User: A tryptophan sits on a helix of the DUF7693 domain-containing protein from Pseudomonas, at the site covered by this nanobody. How do nanobody mutations affect the fit?
Target: MTALLTARDVCQRLREAALGVLMFNRSETPADTGLVAVDIEGWRLLLDVEGGRLHHCEQCRCPDGREWHFNSRYGTDPVNLLSTWELAQIENLLKH
Starting nanobody: EVQLVESGGGLVQAGGSLRLSCVASGITFEDSLFAWYRQPPGNERDWVATIVGSFKYYADSVKGRFTVSRDNAKNTLYLQMNSLEPEDTATYYCWDLGGQIWGQGTLVTVSS

Co-folded model of the target and the binder:
């Protein structure tokens, strides 16, 4: 039983978007500088993006209400689990 | 600007084969990730296959029957479809991740 989202769950969702398996949509909803809201087929992510570069995932919520939140002291960032190639694909998707 | 043009669709009997093509222009073809999707009549688009570099990925429903490939000299993607079933009837689209664009689609009809 998995009651919580893990960094690996979020990473897997990003990997599938990087492979074009799942559609990746950047929200046009306003966000703070460097924070971008993204939808990956119902999963809502808030990403720290600056100058076209993805730095970390701040939070993620899946459709069933489970959430993952970045903890800068103890947490594994799902973005750090991506390969260099996977990261490049996500950065391409974040371009308009 | 990136353009994708699919071709090669048509009517084919069950058990038959068909090869779809997707000609890409306005892009650095060999570095791009391309995917094939299909939209059965009255349904949403479903992912079929992805090709990037030498790596190929397939939906479970087509593994062993469909093969994606590319010809970088012709800027063309291919989808070889073997052992076709009536459930494969759909409009097939190619998609480019970098440009986030779709082709116009090519209709494949598989008759019993």
């Amino acid at each position: 039983m998995t009651a919580l989202l893990t960094a690996r769950d979020v990473c897997q969702r990003l990997r599938e978007a990087a492979l074009g398996v799942l559609m990746f949509n950047r929200s046009e909803t306003p966000a703070d500088t460097g924070l971008v809201a993204v939808d990956i087929e119902g999963w809502r992510l808030l990403l720290d993006v600056e100058g076209g570069r993805l730095h970390h995932c701040e939070q993620c919520r899946c459709p069933d209400g489970r959430e993952w939140h970045f903890n800068s002291r103890y947490g594994t960032d799902p973005v750090n689990l991506l390969s260099t190639w996977e990261l490049a694909q996500i950065e391409n998707l974040l371009k308009h | 600007e990136v353009q994708l043009v699919e071709s090669g669709g048509g009517l084919v009997q069950a058990g038959g084969s068909l090869r779809l093509s997707c000609v890409a222009s306005g892009i650095t073809f060999e570095d791009s990730l391309f995917a094939w999707y299909r939209q059965p009549p009255g349904n949403e688009r479903d992912w079929v296959a992805t090709i990037v570099g030498s790596f190929k990925y397939y939906a479970d429903s087509v593994k062993g029957r469909f093969t994606v490939s590319r010809d970088n000299a012709k800027n063309t993607l291919y989808l070889q479809m073997n052992s076709l079933e009536p459930e494969d009837t759909a409009t097939y689209y190619c998609w480019d991740l970098g440009g986030q664009i779709w082709g116009q689609g090519t209709l494949v009809t598989v008759s019993s």

Reply: The structures and binding effects are all computed, not measured, and may be mistaken. That tryptophan is the target's Trp85, counting sequentially along each chain. Each mutant is compared with the parent sequence, the best nanobody so far.

User: What about isoleucine in place of Thr50, Leu97 and Gln100?

Reply: Thr50 hydrogen-bonds to the target's Leu19 backbone. Leu97 and Gln100 rest against its Leu93, with Gln100 also bonding to that backbone. The predicted effect is negative, and no reliable pose emerges. Isoleucine's side chain cannot make either hydrogen bond, which may be why.

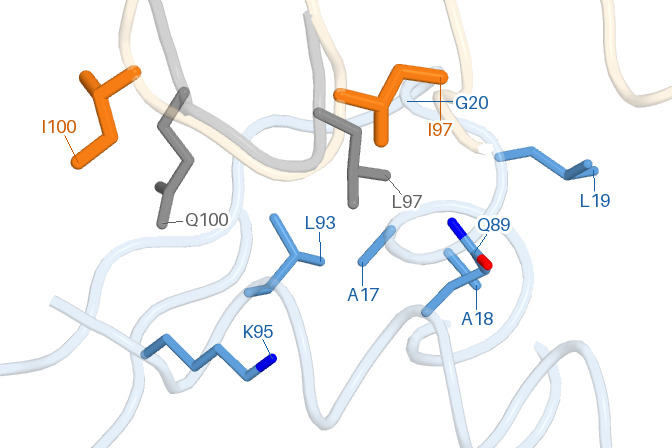
Isoleucines 97 and 100 overlaid on the parent pose near target Leu19 and Leu93, with old side chains gray, new ones orange and target residues blue. Only one of the repeated predictions is pictured each time, with dashes for its possible hydrogen bonds; some don't hold up in repeat predictions, and the text doesn't count them.

User: And phenylalanine in place of Val52, with tyrosine in place of Gln100?

Reply: Val52, in CDR2, touches the target's Trp85, while Gln100 holds its Leu93. This pair is expected to hurt. The placement is uncertain, and either ring might be too bulky.

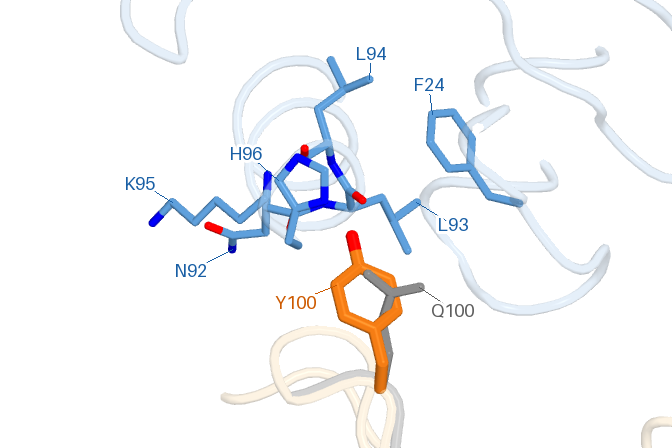
Tyrosine 100 overlaid on the parent pose near target Phe24, Leu93 and His96.

User: How about valine in place of Leu33 and Leu97, and asparagine in place of Gly98?

Reply: Leu33 lies against the target's Leu19 and Trp85, and Leu97 against its Leu93. Gly98 has no lasting contact. The predicted effect is strongly positive, making this the parent sequence.

Val33 keeps Trp85, and Val97 meets the target's Gly20. Asn98 hydrogen-bonds to the target's Gln89 and, through its backbone, to Asn92 and His96. The nanobody's Gln100 switches its bond from the backbone of Leu93 to that of Phe24. Smaller side chains may let CDR3 settle where these bonds can form, though no single mutation can be credited.

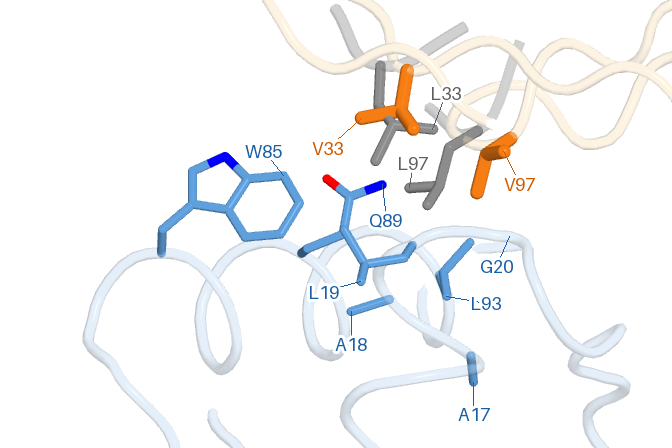
Valines 33 and 97 near target Leu19, Gly20, Trp85 and Leu93.

User: What of alanine in place of Thr50, threonine in place of Val97 and asparagine in place of Gly99?

Reply: Thr50 bonds to the target's Leu19, Val97 touches its Gly20, and Gly99 grazes its His96. The mutant is expected to hurt badly, and has no dependable pose. Removing a hydroxyl at 50, or adding one to the nonpolar contact at 97, could be responsible.

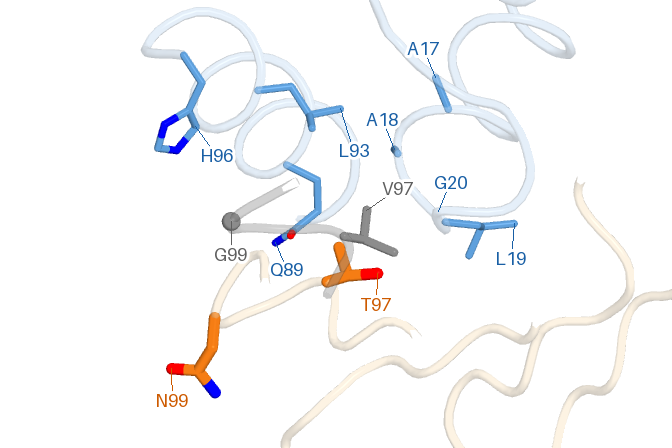
Threonine 97 and asparagine 99 near target Gly20, Leu93 and His96.

User: Suppose we put tryptophan in place of Val33 and Val97, and glutamine in place of Asn98?

Reply: The valines touch the target's Trp85 and Gly20, and Asn98 bonds to its Gln89, Asn92 and His96. The predicted effect is sharply negative. The pose is unresolved, but two indole rings probably crowd spaces that suit valine, and the longer glutamine may misplace its amide.

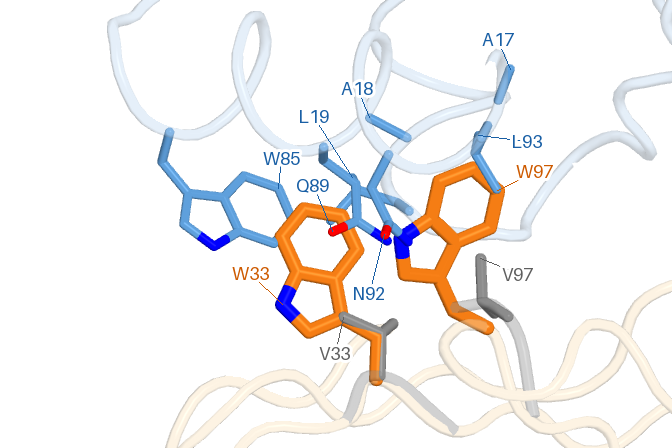
Tryptophans 33 and 97 overlaid on the parent pose near target Leu19, Trp85 and Leu93.

User: And isoleucine in place of Val33, tryptophan in place of Ala35 and threonine in place of Tyr57?

Reply: Val33 meets the target's Trp85, Ala35 just brushes its Gly20, and Tyr57 covers its Leu19. Together these are expected to hurt a great deal, with no trustworthy pose. Crowding near Gly20 and lost cover over Leu19 are both plausible causes.

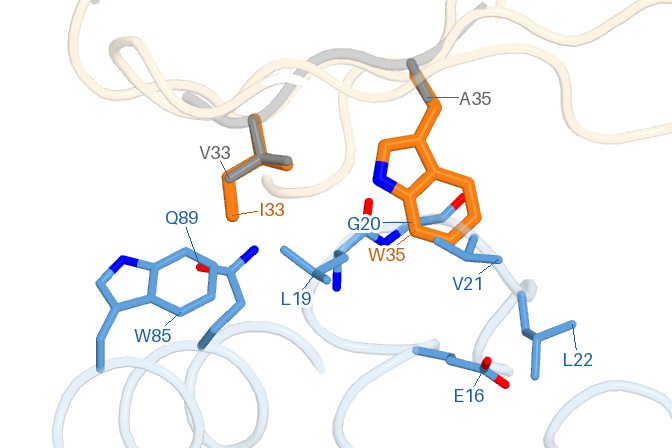
Isoleucine 33 and tryptophan 35 overlaid on the parent pose near target Leu19, Gly20 and Trp85.

User: What does histidine in place of Val52 do?

Reply: Val52 sits against the target's Trp85. The predicted effect is neutral, so the parent sequence stays. His52 keeps the contact and adds a hydrogen bond to Trp85, perhaps only repaying the cost of shielding a polar ring from water.

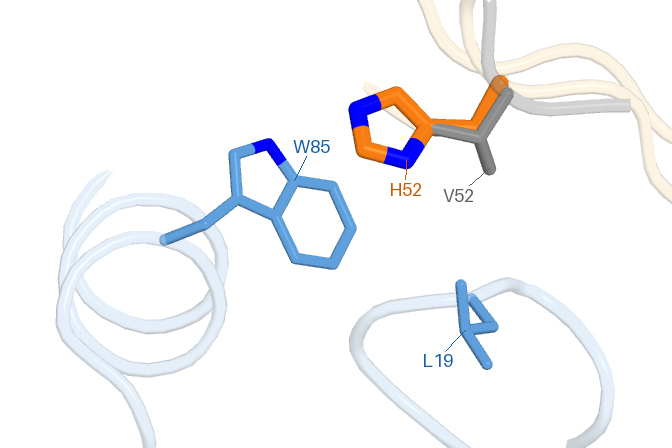
Histidine 52 near target Leu19 and Trp85.

User: And histidine in place of Val52, with methionine in place of Phe34?

Reply: Val52 touches the target's Trp85, whereas Phe34 has no stable contact. This is expected neither to help nor to hurt. His52 meets Trp85 without the hydrogen bond, Met34 stays off the target, and the nanobody's Asn98 loses its bond to the target's Asn92.

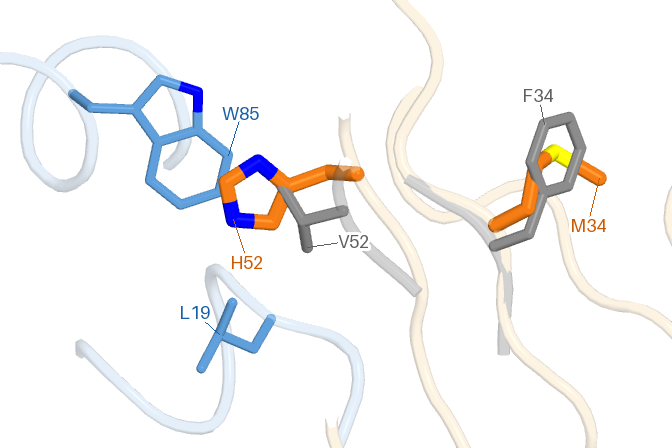
Histidine 52 and methionine 34, with target Leu19 and Trp85.

User: How about histidine in place of Ser32 and aspartate in place of Phe55?

Reply: These CDR1 and CDR2 residues have no consistent target contact. The predicted effect is positive, and this becomes the parent sequence. Neither new residue engages the target either, so contacts do not explain the gain.

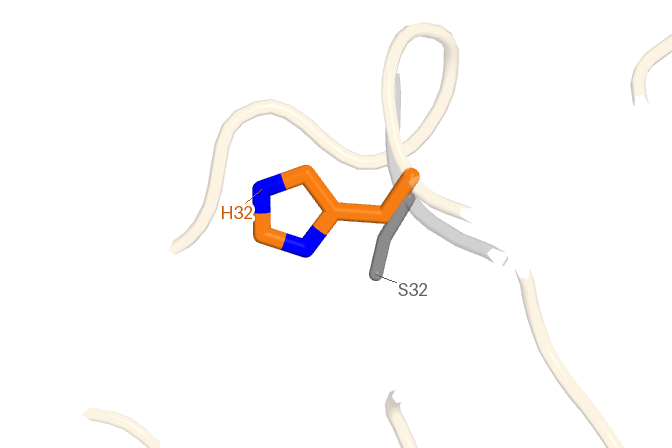
Histidine 32, with no target residue near enough to draw.

User: What about leucine in place of Thr50, phenylalanine in place of Tyr57 and arginine in place of Gly99?

Reply: Thr50 and Tyr57 both engage the target's Leu19, and Gly99 skims its His96. The combination is expected to hurt severely, and the pose is unreliable. Losing the two hydroxyls may matter, as may fitting a long, charged arginine into CDR3.

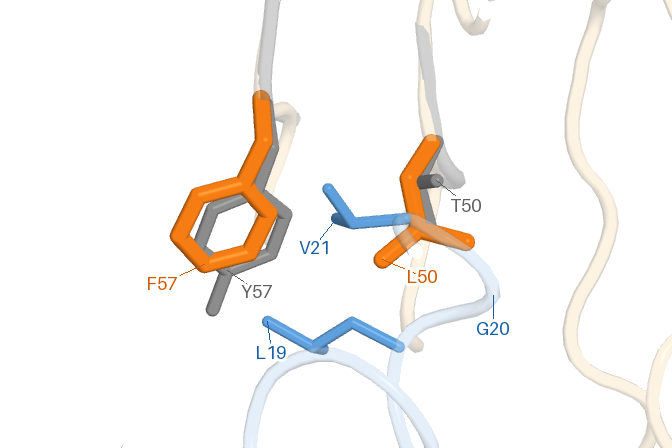
Leucine 50 and phenylalanine 57 overlaid on the parent pose near target Leu19, Gly20 and Val21.

User: And isoleucine in place of Thr50, with serine in place of Gln100?

Reply: Thr50 bonds to the target's Leu19 backbone. Gln100 bonds to its Phe24 backbone and leans on Leu93 and His96. The predicted effect is heavily negative, without a convincing pose. Serine is probably too short for glutamine's contacts. Isoleucine, like the alanine and leucine tried at 50, lacks threonine's hydroxyl, although none was tested alone.

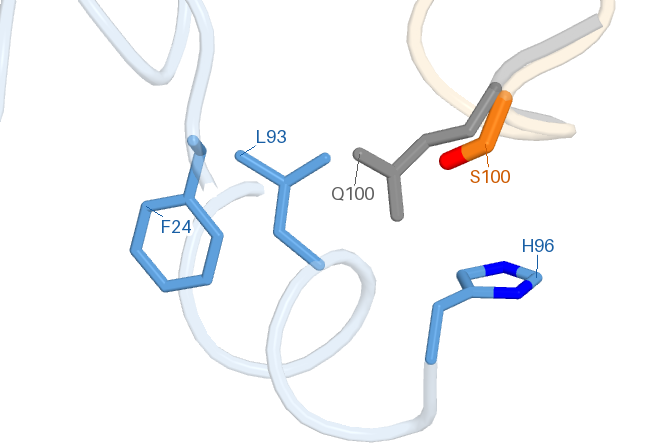
Serine 100 overlaid on the parent pose near target Phe24, Leu93 and His96.

User: What does histidine in place of Val52 do in the current parent sequence?

Reply: Val52 still rests on the target's Trp85. Here the mutation is expected to help, and it joins the parent sequence. His52 lies against Trp85, and the nanobody's Val33 gains contact with the target's Leu19. The flat ring may seat the loops better, but since it was neutral earlier, the benefit may depend on His32 or Asp55.

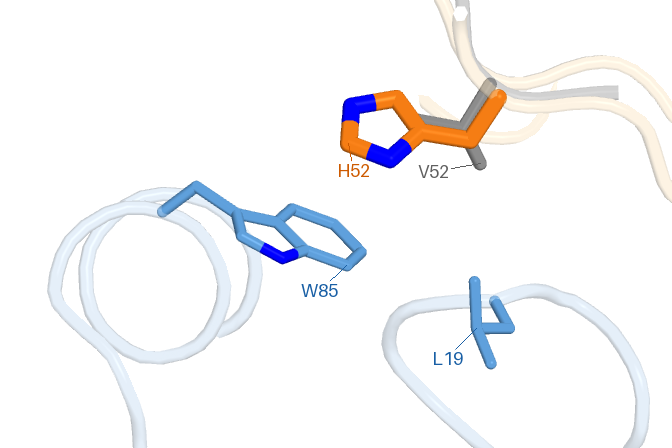
Histidine 52 beside target Trp85 and Leu19.

User: And asparagine in place of Gly99 by itself?

Reply: Gly99 only grazes the target's His96. The predicted effect is negligible, and Asn99 makes equally little contact. That suggests Ala50 or Thr97 caused the trouble in the earlier mutant containing Asn99.

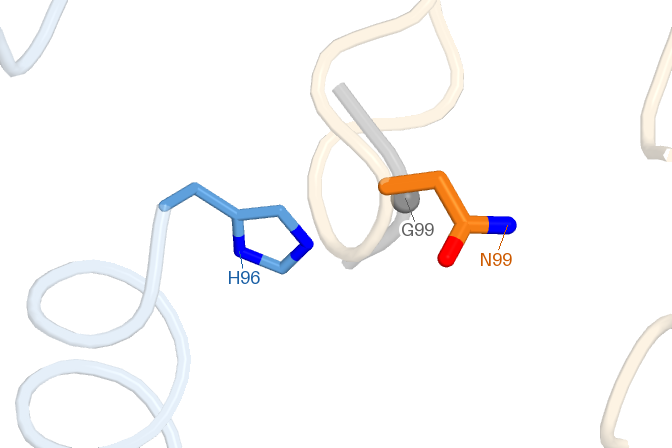
Asparagine 99 near target His96.

User: What about glutamate in place of Gly53, with asparagine in place of Gly99?

Reply: Gly53 has no regular contact, and Gly99 brushes the target's His96. No real change is expected. Asn99 brushes it too, and Glu53 finds no target partner for its charge.

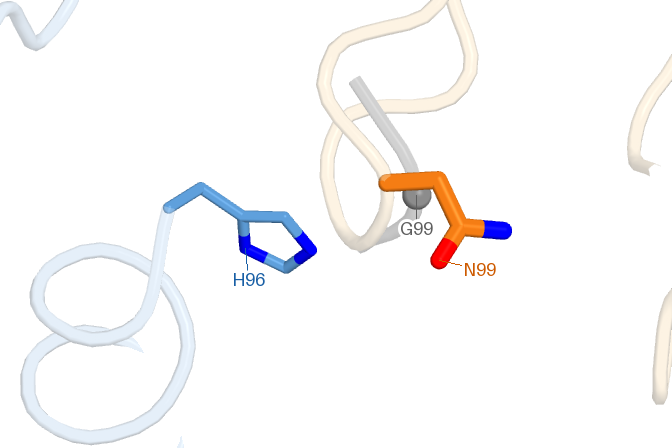
Asparagine 99 of this double mutant near target His96.

User: How about isoleucine in place of Thr28 and Phe29, with asparagine in place of Gly99?

Reply: Of these, only Gly99 reaches the target, faintly, at His96. The predicted effect is neutral. The isoleucines stay off the interface and Asn99 adds little, while the nanobody's Trp95 loses contact with the target's Met23 at no evident cost.

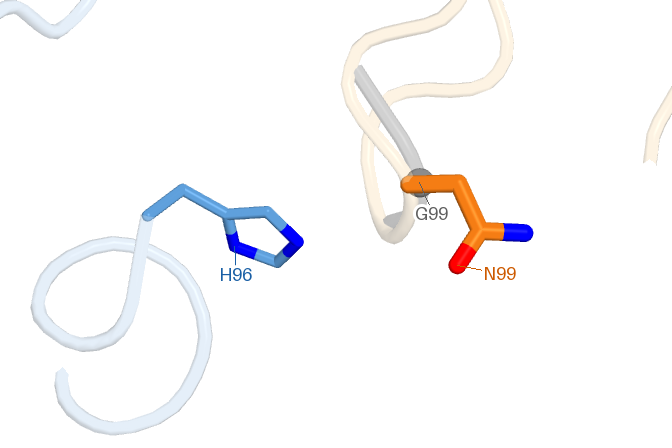
Asparagine 99 of this triple mutant near target His96.

User: And isoleucine in place of Thr28, threonine in place of Lys56 and asparagine in place of Gly99?

Reply: Thr28 and Lys56 make no sustained contact, and Gly99 skims the target's His96. The mutant is expected to fare about the same. Its new residues engage the target no more than the old ones, which probably explains it.

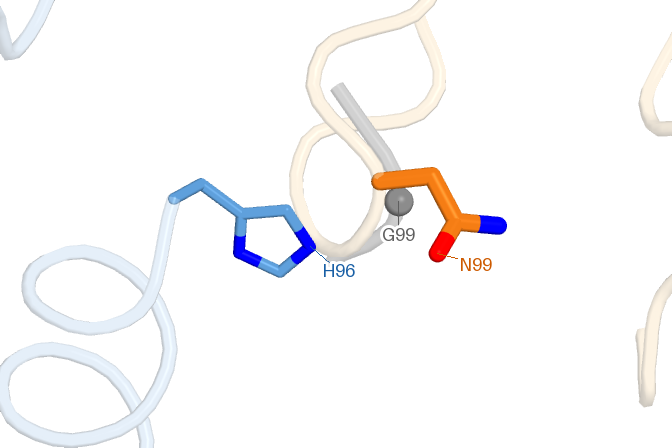
Asparagine 99 and neighbouring target His96.

User: Which design comes out best, and what does this target want?

Reply: It carries His32, Val33, His52, Asp55, Val97 and Asn98, and is predicted to bind far better than the start, with a confidently modelled interface.
Final nanobody: EVQLVESGGGLVQAGGSLRLSCVASGITFEDHVFAWYRQPPGNERDWVATIHGSDKYYADSVKGRFTVSRDNAKNTLYLQMNSLEPEDTATYYCWDVNGQIWGQGTLVTVSS

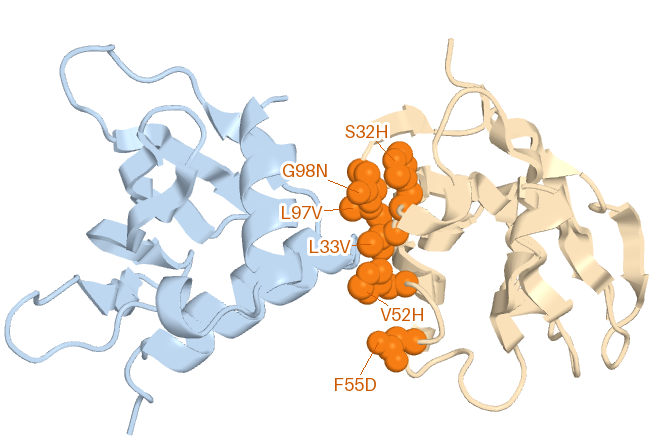
The final complex, with the target pale blue, the nanobody pale orange and the side chains changed from the start as orange spheres.

The predictions favor compact nonpolar side chains at nanobody positions 33 and 97, against the target's Leu19 and Gly20, with Tyr57 covering Leu19 and Thr50 bonding to its backbone. Histidine at 52 suits the target's Trp85, at least alongside His32 and Asp55. The target's Gly20 to Met23 loop is held by aromatics: nanobody Tyr37 bonds to its backbone, Trp47 meets Val21, and Trp95 and Trp102 meet Met23. In CDR3, amides are favored, with Asn98 bonding to the target's Gln89 and Asn92, and Gln100 lying against its Leu93 and His96.

The predictions disfavor replacing Thr50 or Gln100 and putting tryptophan at 33, 35 or 97, though all of those warnings come from mutants with several mutations.